The target is Baculoviral IAP repeat-containing protein 5.

Target sequence: MGAPALPQIWQLYLKNYRIATFKNWPFLEDCACTPERMAEAGFIHCPTENEPDLAQCFFCFKELEGWEPDDNPIEEHRKHSPGCAFLTVKKQMEELTVSEFLKLDRQRAKNKIAKETNNKQKEFEETAKTTRQSIEQLAA

Starting antibody Fv, with its heavy chain (HC) and light chain (LC) each numbered sequentially: VH: QVQLQESGPGLVKPSQTLSLTCSFSGFSLDTSSIGVGWIRQPSGKGLEWLAHIREKSYAKYNPSLKSRLTISKDTSKNQVSLKITSVTAADTAVYFCARVDIRYFYFDSWGQGTLVTVSS VL: DIQMTQSTSSLSASVGDRVTITCRASQSIGKELNWYQQKPGKAVKLLIYWADELESGVPSRFSGSGSGTDYTLTISSLQQEDFATYFCQQFDESPATFGQGTKLEIK

Backbone model:
């Protein structure tokens, strides 16, 4: 009897997979925003060189940084992304029926599509700005 | 009491580098949630966020200007500096520094601003 | 980038009037919006954060409201010192962006 095999895209529904993303997180013990509490609130750690404490909700894709030791991850998540359906789930992920899980995952997929669409729009806007600048230089 | 004060060159020629300094007091850059940022305002136009810096010199930049911006701090002097390379007339603006709460990106204390004109 | 639009660039009013200034975001921003006051020659002042939270030291005649894409700043009884330019600013995603401002002038 082992854990069910999960697609890689769905592994982040499990808290232990989210906890494993936290590498070099500065708030370990005697803090309200430990990796375990961050993961409980739905966050994964997404650090960059200049954003070492960047965290993202796996479900709504909201990104937050500037964490302080006494920040409550669930409350920060609720404040910044009040419409995140992950925050309203009362059951453990292992306790959901297939129907309940698929309904939840449909919302996550909509959130991912919205995030990807926004990123494509940003790329388009940067290209348009660069192109306009090049045209202005050629017309000078 | 929180105070910030900008200083800058006033007049800069095109293609040169614009250097600005923000001197601040009443707080320090020693927590992850507090930063100092730069915002500019061309005459009669809206405000544009440029960059901010926080503890350990972690810095973020407006992507549209990132290639021309450098923000740095001198903790011993309570100063934050911004450099903008290859300036043009489009960089003529009033430049403000402000304290920012990184968690909520609100700018709760501002300097009075310093005008920089880019002209030959 | 999220565009913030303040459709009214200038608005005339008299002392004692109730004034409403509007701001529209190009996408839903979940109340992640601030309001600022700017007077010539003076430091910009934060008035409202999180769409409707009053900053410490700001008079209670200022209030904010809204959700989704549409937000308002209201001054319930305009005072002489309230003639200024007002900006909205979103912080839902980087880069933080500002509206172009609404100048409130004496009628």

All structures and all changes in binding described here are computed predictions, not confirmed by measurement.

## Variant 1

Problem: The starting design is the first reference, meaning the best design so far. What does HC R103T + LC D92G, in CDR-H3 and CDR-L3, do to it?

Solution: Computed binding goes down sharply. In the reference, HC R103 lies against target G66, forms a salt bridge with target D71 and hydrogen-bonds through its backbone to target H80. LC D92 holds target K62 by a salt bridge and a backbone hydrogen bond. The variant cannot be placed reliably, and either lost charge could be responsible.

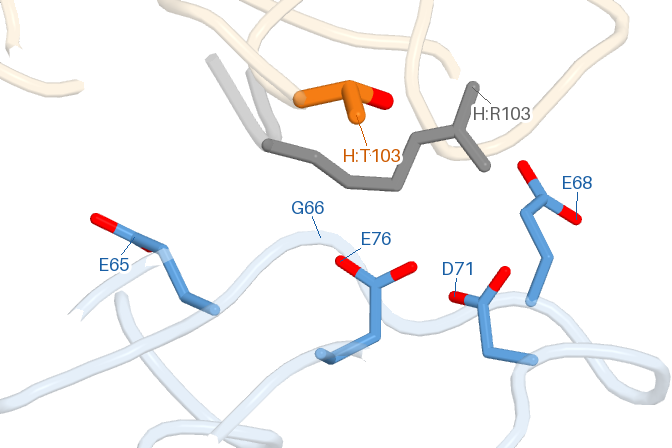
HC R103T is laid onto the reference pose, with the old side chain gray, the new one orange and target E65, G66, E68, D71 and E76 blue. Each close-up shows one of several predicted models, with close polar atoms joined by dashes; the text follows the consensus of the predictions, so the two can differ.

## Variant 2

Problem: How does HC R103S fare as a single replacement?

Solution: Computed binding falls steeply, and no dependable pose emerges. Serine is short and neutral, so it cannot reproduce the salt bridge to target D71. This acidic stretch of the target probably needs arginine's reach and positive charge.

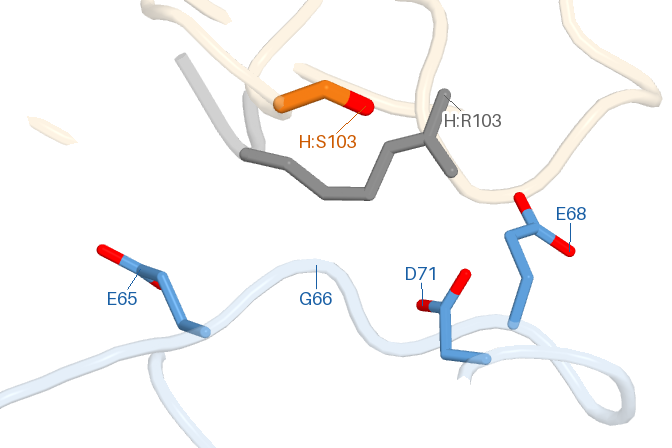
HC R103S is overlaid on the reference pose near target E65, G66, E68 and D71.

## Variant 3

Problem: LC E93H puts histidine in CDR-L3. What happens?

Solution: Computed binding goes down. LC E93 hydrogen-bonds to target N118 and pairs with the positive charge of target K122, whereas histidine only grazes N118. Packing is also lost between HC S64 and target K129, and between LC E32 and target H80. A mostly neutral ring seems a poor substitute for the carboxylate.

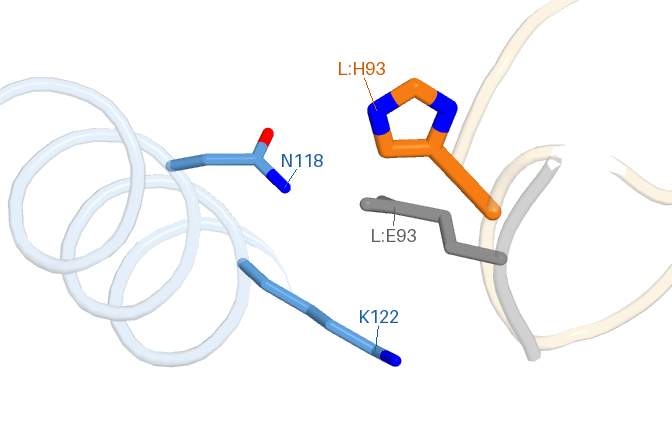
LC E93H is shown with target N118 and K122.

## Variant 4

Problem: What follows from HC S32T + LC E32D, in CDR-H1 and CDR-L1?

Solution: Computed binding drops a long way. HC S32 rests on target G66, bonds to the backbone of target W67 and uses its own backbone to bond to target E68. Threonine keeps only the W67 bond. On the LC, the shorter aspartate retains the salt bridge to target K62 but neither bonds to nor rests against target H80.

Hydrogen bonds also disappear from HC T31 and the HC S33 backbone to target E68, and from the HC R103 backbone to target H80. Both replacements are chemically conservative, and their shares in the loss cannot be separated.

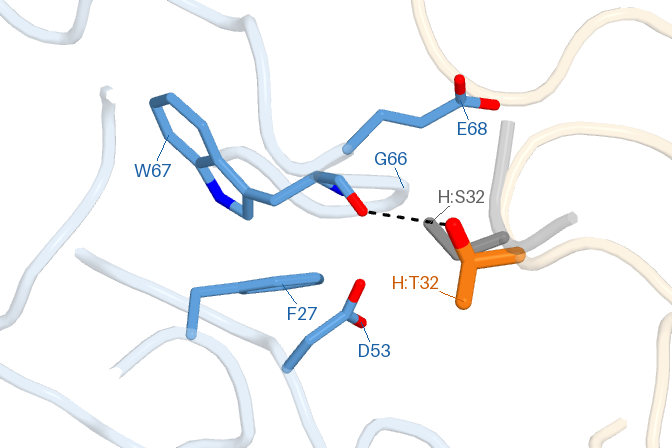
HC S32T appears among target F27, D53, G66, W67 and E68.

## Variant 5

Problem: How does HC A59T + LC G30N, in CDR-H2 and CDR-L1, compare with the reference?

Solution: Computed binding stays about level, so neither replacement is kept. HC T59 preserves alanine's backbone hydrogen bond to target N50 and adds a side-chain bond. LC N30 touches target P82, where glycine has no steady contact. These additions bring no evident benefit.

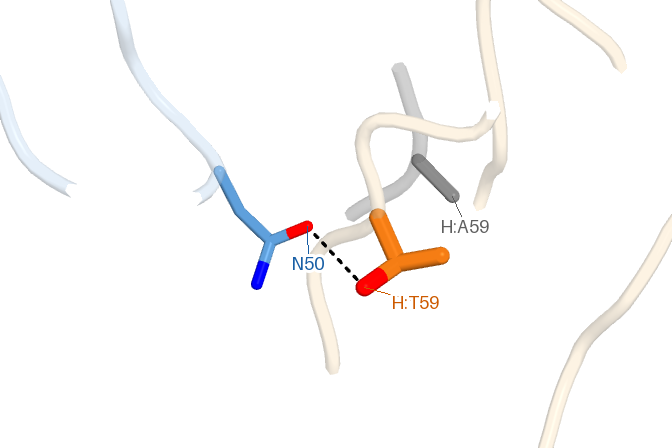
HC A59T is drawn beside target N50.

## Variant 6

Problem: What is the effect of an aromatic residue in CDR-L3, through LC E93Y?

Solution: It lowers computed binding. Tyrosine merely brushes target N118, giving up glutamate's hydrogen bond there and its salt bridge to target K122. The backbone bond from HC A59 to target N50 also goes. As with histidine, a ring apparently cannot replace an acid facing this target helix.

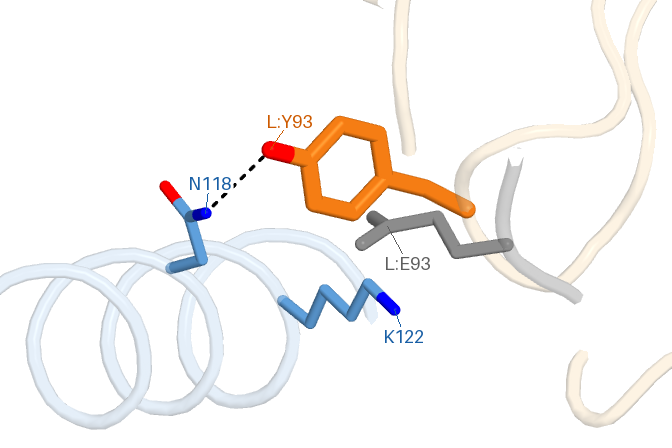
LC E93Y is seen with target N118 and K122.

## Variant 7

Problem: What does HC A59T do by itself?

Solution: Computed binding is essentially unchanged, and the reference stands. Threonine again bonds to target N50 through both backbone and side chain. The added hydrogen bond may only repay the cost of taking those polar groups away from water.

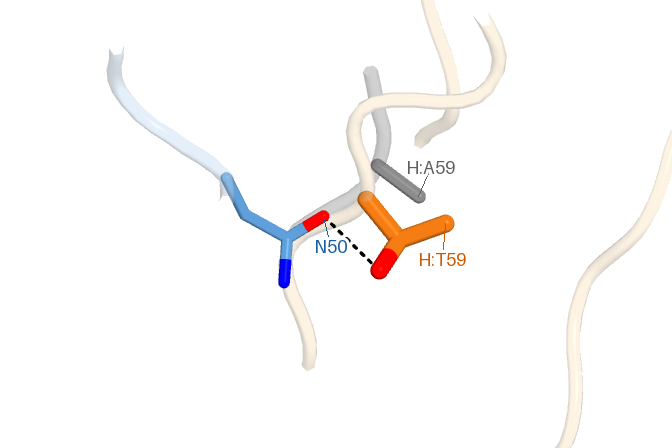
The close-up shows HC A59T and target N50.

## Variant 8

Problem: How does proline fare at the same CDR-H2 position, as HC A59P?

Solution: Computed binding goes far down, and the complex has no trustworthy pose. Proline lacks a backbone NH, which may rule out the bond that alanine makes to target N50. A loss this large more likely reflects its rigid ring distorting the loop, though no modelled contacts confirm this.

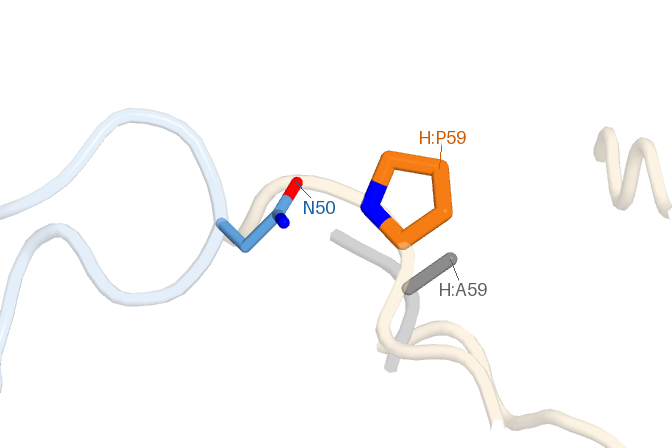
HC A59P is pictured with target N50.

## Variant 9

Problem: HC R103Y places a large aromatic side chain in CDR-H3. What results?

Solution: There is a large fall in computed binding, with no reliable placement on the target. Tyrosine offers bulk and a hydroxyl but cannot form arginine's salt bridge to target D71. Size alone therefore seems insufficient here.

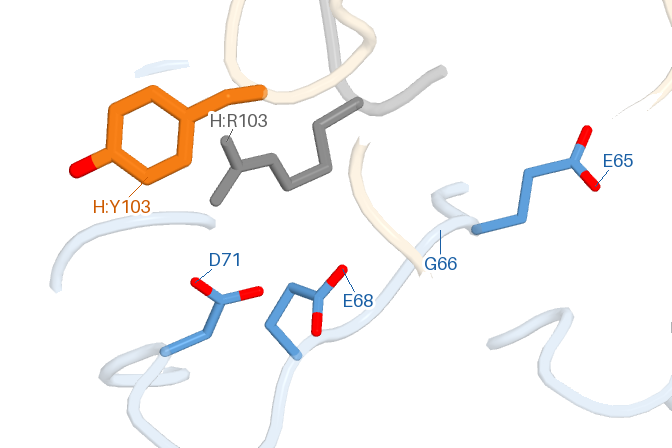
HC R103Y is superimposed on the reference pose beside target E65, G66, E68 and D71.

## Variant 10

Problem: What happens with HC Y58L + LC E32Q, in CDR-H2 and CDR-L1?

Solution: Computed binding goes up, and this variant becomes the reference. HC L58 sits against target N50 and P52, as tyrosine does. LC Q32 exchanges the salt bridge to target K62 for a hydrogen bond, keeps its packing against target H80 and now bonds to that residue's backbone. The backbone bond from HC A59 to target N50 is lost, so it appears dispensable.

Leucine may supply all the nonpolar surface needed, and glutamine preserves glutamate's reach, but neither can be credited alone.

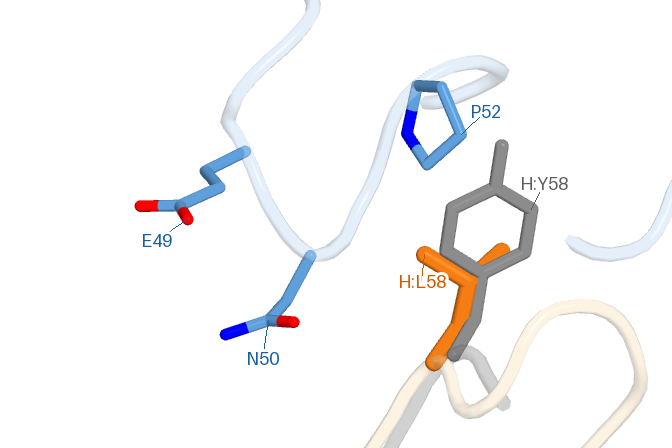
HC Y58L is shown near target E49, N50 and P52.

## Variant 11

Problem: With HC L58 and LC Q32 carried forward, what does HC S32Y do in CDR-H1?

Solution: Computed binding declines. Tyrosine lies against target P26, D53 and G66, but serine's hydrogen bonds to target W67 and E68 are gone. Broader packing apparently does not compensate for the close polar fit of a small residue.

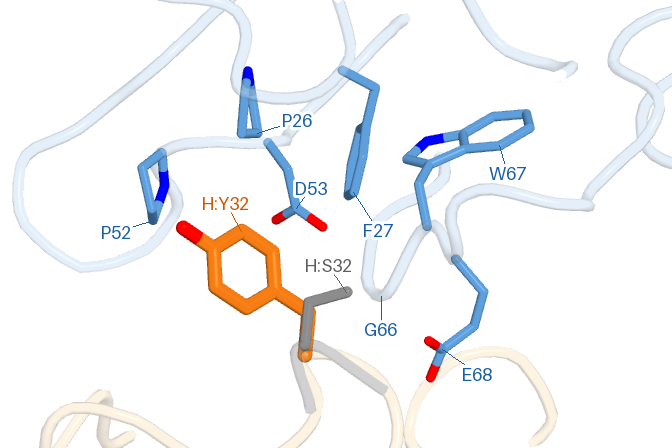
HC S32Y is drawn with target P26, F27, P52, D53, G66, W67 and E68.

## Variant 12

Problem: HC S32T + HC L58Y alters CDR-H1 and restores the original CDR-H2 tyrosine. How does it compare?

Solution: Computed binding goes down. HC T32 keeps the bond to the target W67 backbone but loses target G66 and E68, and HC T31 also releases E68. HC Y58 covers target N50 and P52 as leucine does, and the HC A59 backbone bond to N50 returns. The CDR-H1 losses echo variant 4, suggesting that threonine's extra methyl disturbs the loop, although the reversion may contribute too.

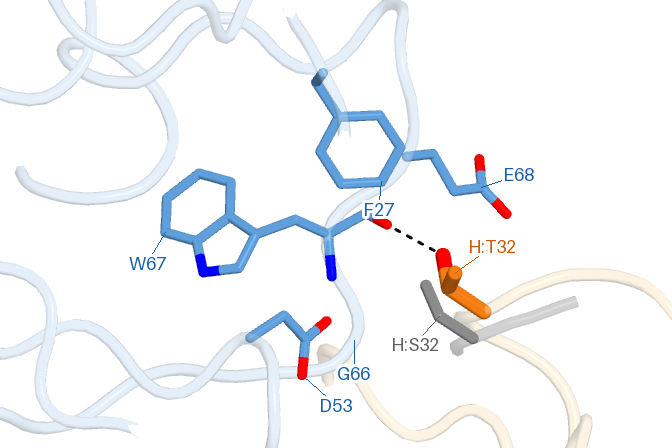
HC S32T is viewed alongside target F27, D53, G66, W67 and E68.

## Variant 13

Problem: What comes of a larger nonpolar side chain in CDR-H2, through HC A59L?

Solution: Computed binding holds roughly steady, and alanine stays. HC A59 has only a glancing contact with target N50, while leucine rests against it and regains the backbone bond. HC S32 also gains a hydrogen bond to target D53, and HC P63 meets target E126. The contacts do not explain why no gain follows.

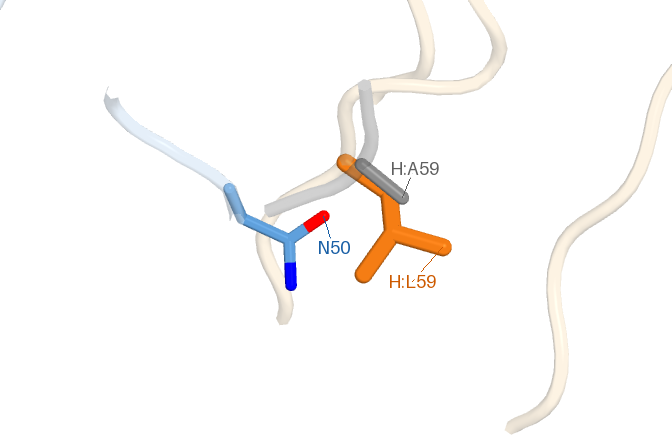
HC A59L appears next to target N50.

## Variant 14

Problem: HC T31R + HC R103I adds an arginine to CDR-H1 and removes one from CDR-H3. What is the net effect?

Solution: Computed binding goes down heavily, leaving no credible pose. In the reference, HC T31 bonds to target E68 and HC R103 pairs with target D71. Nonpolar isoleucine cannot make that pair. Earlier variants make HC R103I the likelier cause, but the effect of HC T31R alone is unknown.

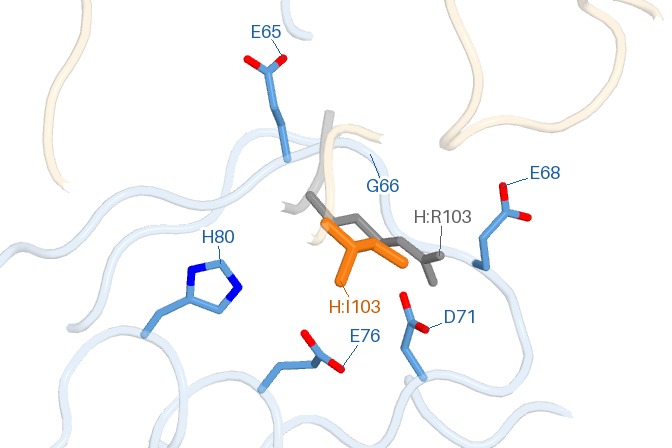
HC R103I is laid onto the reference pose among target E65, G66, E68, D71, E76 and H80.

## Variant 15

Problem: What does HC Y104N, a smaller polar residue in CDR-H3, do?

Solution: Computed binding rises, and the replacement joins the reference. HC Y104 hydrogen-bonds to target E76 and lies against E76 and H80, whereas asparagine simply hydrogen-bonds to target H80.

The neighboring HC R103 rearranges. It gives up packing on target G66 and its backbone bond to target H80, but gains packing against target L64 and bonds to the backbones of target E65 and G66. Removing the ring plausibly gives arginine room to settle more favorably.

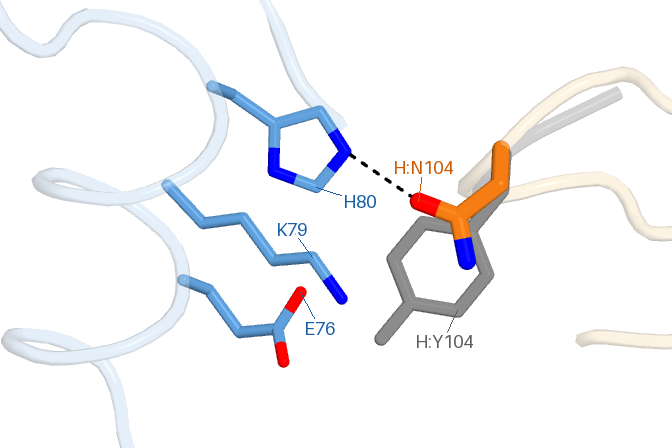
HC Y104N is shown with target E76, K79 and H80.

## Variant 16

Problem: How does LC Q32D + LC A96P, in CDR-L1 and CDR-L3, fare?

Solution: Computed binding is lower than in the reference. LC D32 forms a salt bridge with target K62 in place of glutamine's hydrogen bond, but loses both the packing and the backbone bond at target H80. Neither residue at LC position 96 contacts the target steadily. As in variant 4, aspartate seems too short to span K62 and H80, though proline could also affect its own loop.

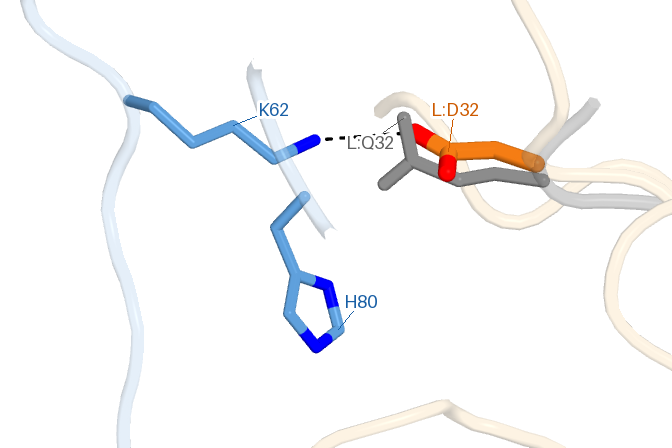
LC Q32D is pictured beside target K62 and H80.

## What the target wants

The best design is variant 15, which carries HC Y58L + HC Y104N + LC E32Q. Its computed binding is above that of the start, and its interface is predicted with moderate confidence.

Final sequence: VH: QVQLQESGPGLVKPSQTLSLTCSFSGFSLDTSSIGVGWIRQPSGKGLEWLAHIREKSLAKYNPSLKSRLTISKDTSKNQVSLKITSVTAADTAVYFCARVDIRNFYFDSWGQGTLVTVSS VL: DIQMTQSTSSLSASVGDRVTITCRASQSIGKQLNWYQQKPGKAVKLLIYWADELESGVPSRFSGSGSGTDYTLTISSLQQEDFATYFCQQFDESPATFGQGTKLEIK

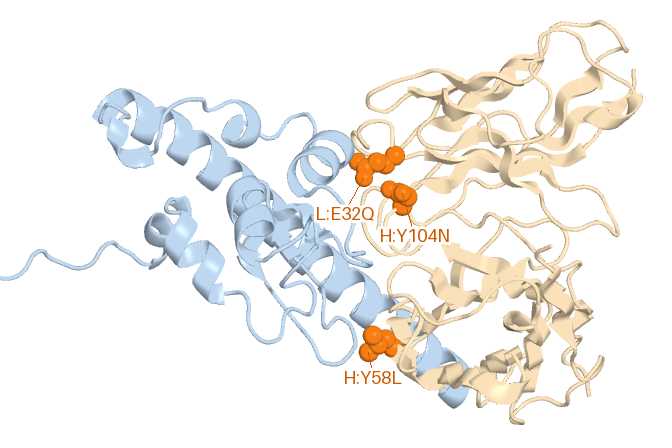
The whole final complex shows the target in pale blue and the binder in pale orange, with the side chains of HC L58, HC N104 and LC Q32 as orange spheres.

The predictions most clearly favor arginine at HC 103. In the final model it forms salt bridges with target D71 and E76 and lies against target L64, W67 and H80. Beside it, at HC 104, they prefer the smaller, polar asparagine to tyrosine. They also favor serine at HC 32, where it joins HC T31 and HC S33 in hydrogen bonding to target E68.

At LC 93, they favor glutamate facing target N118, although its salt bridge to target K122 is absent from the final model. Leucine at HC 58 and glutamine at LC 32 are favored as a pair, the first covering target N50 and P52 and the second spanning target K62 and H80. The modelled interface also retains charge pairs from HC R54 to target D53 and E65, from HC K60 to target E51 and E65, and from LC D92 to target K62, none of them tested alone.

The predictions argue against neutral replacements for HC R103, rings at LC 93 and proline at HC 59. They also disfavor tyrosine at HC 32 and, with less certainty, threonine there or aspartate at LC 32. Extra contacts with target N50 leave computed binding about the same, so an added contact is not by itself evidence of a better design.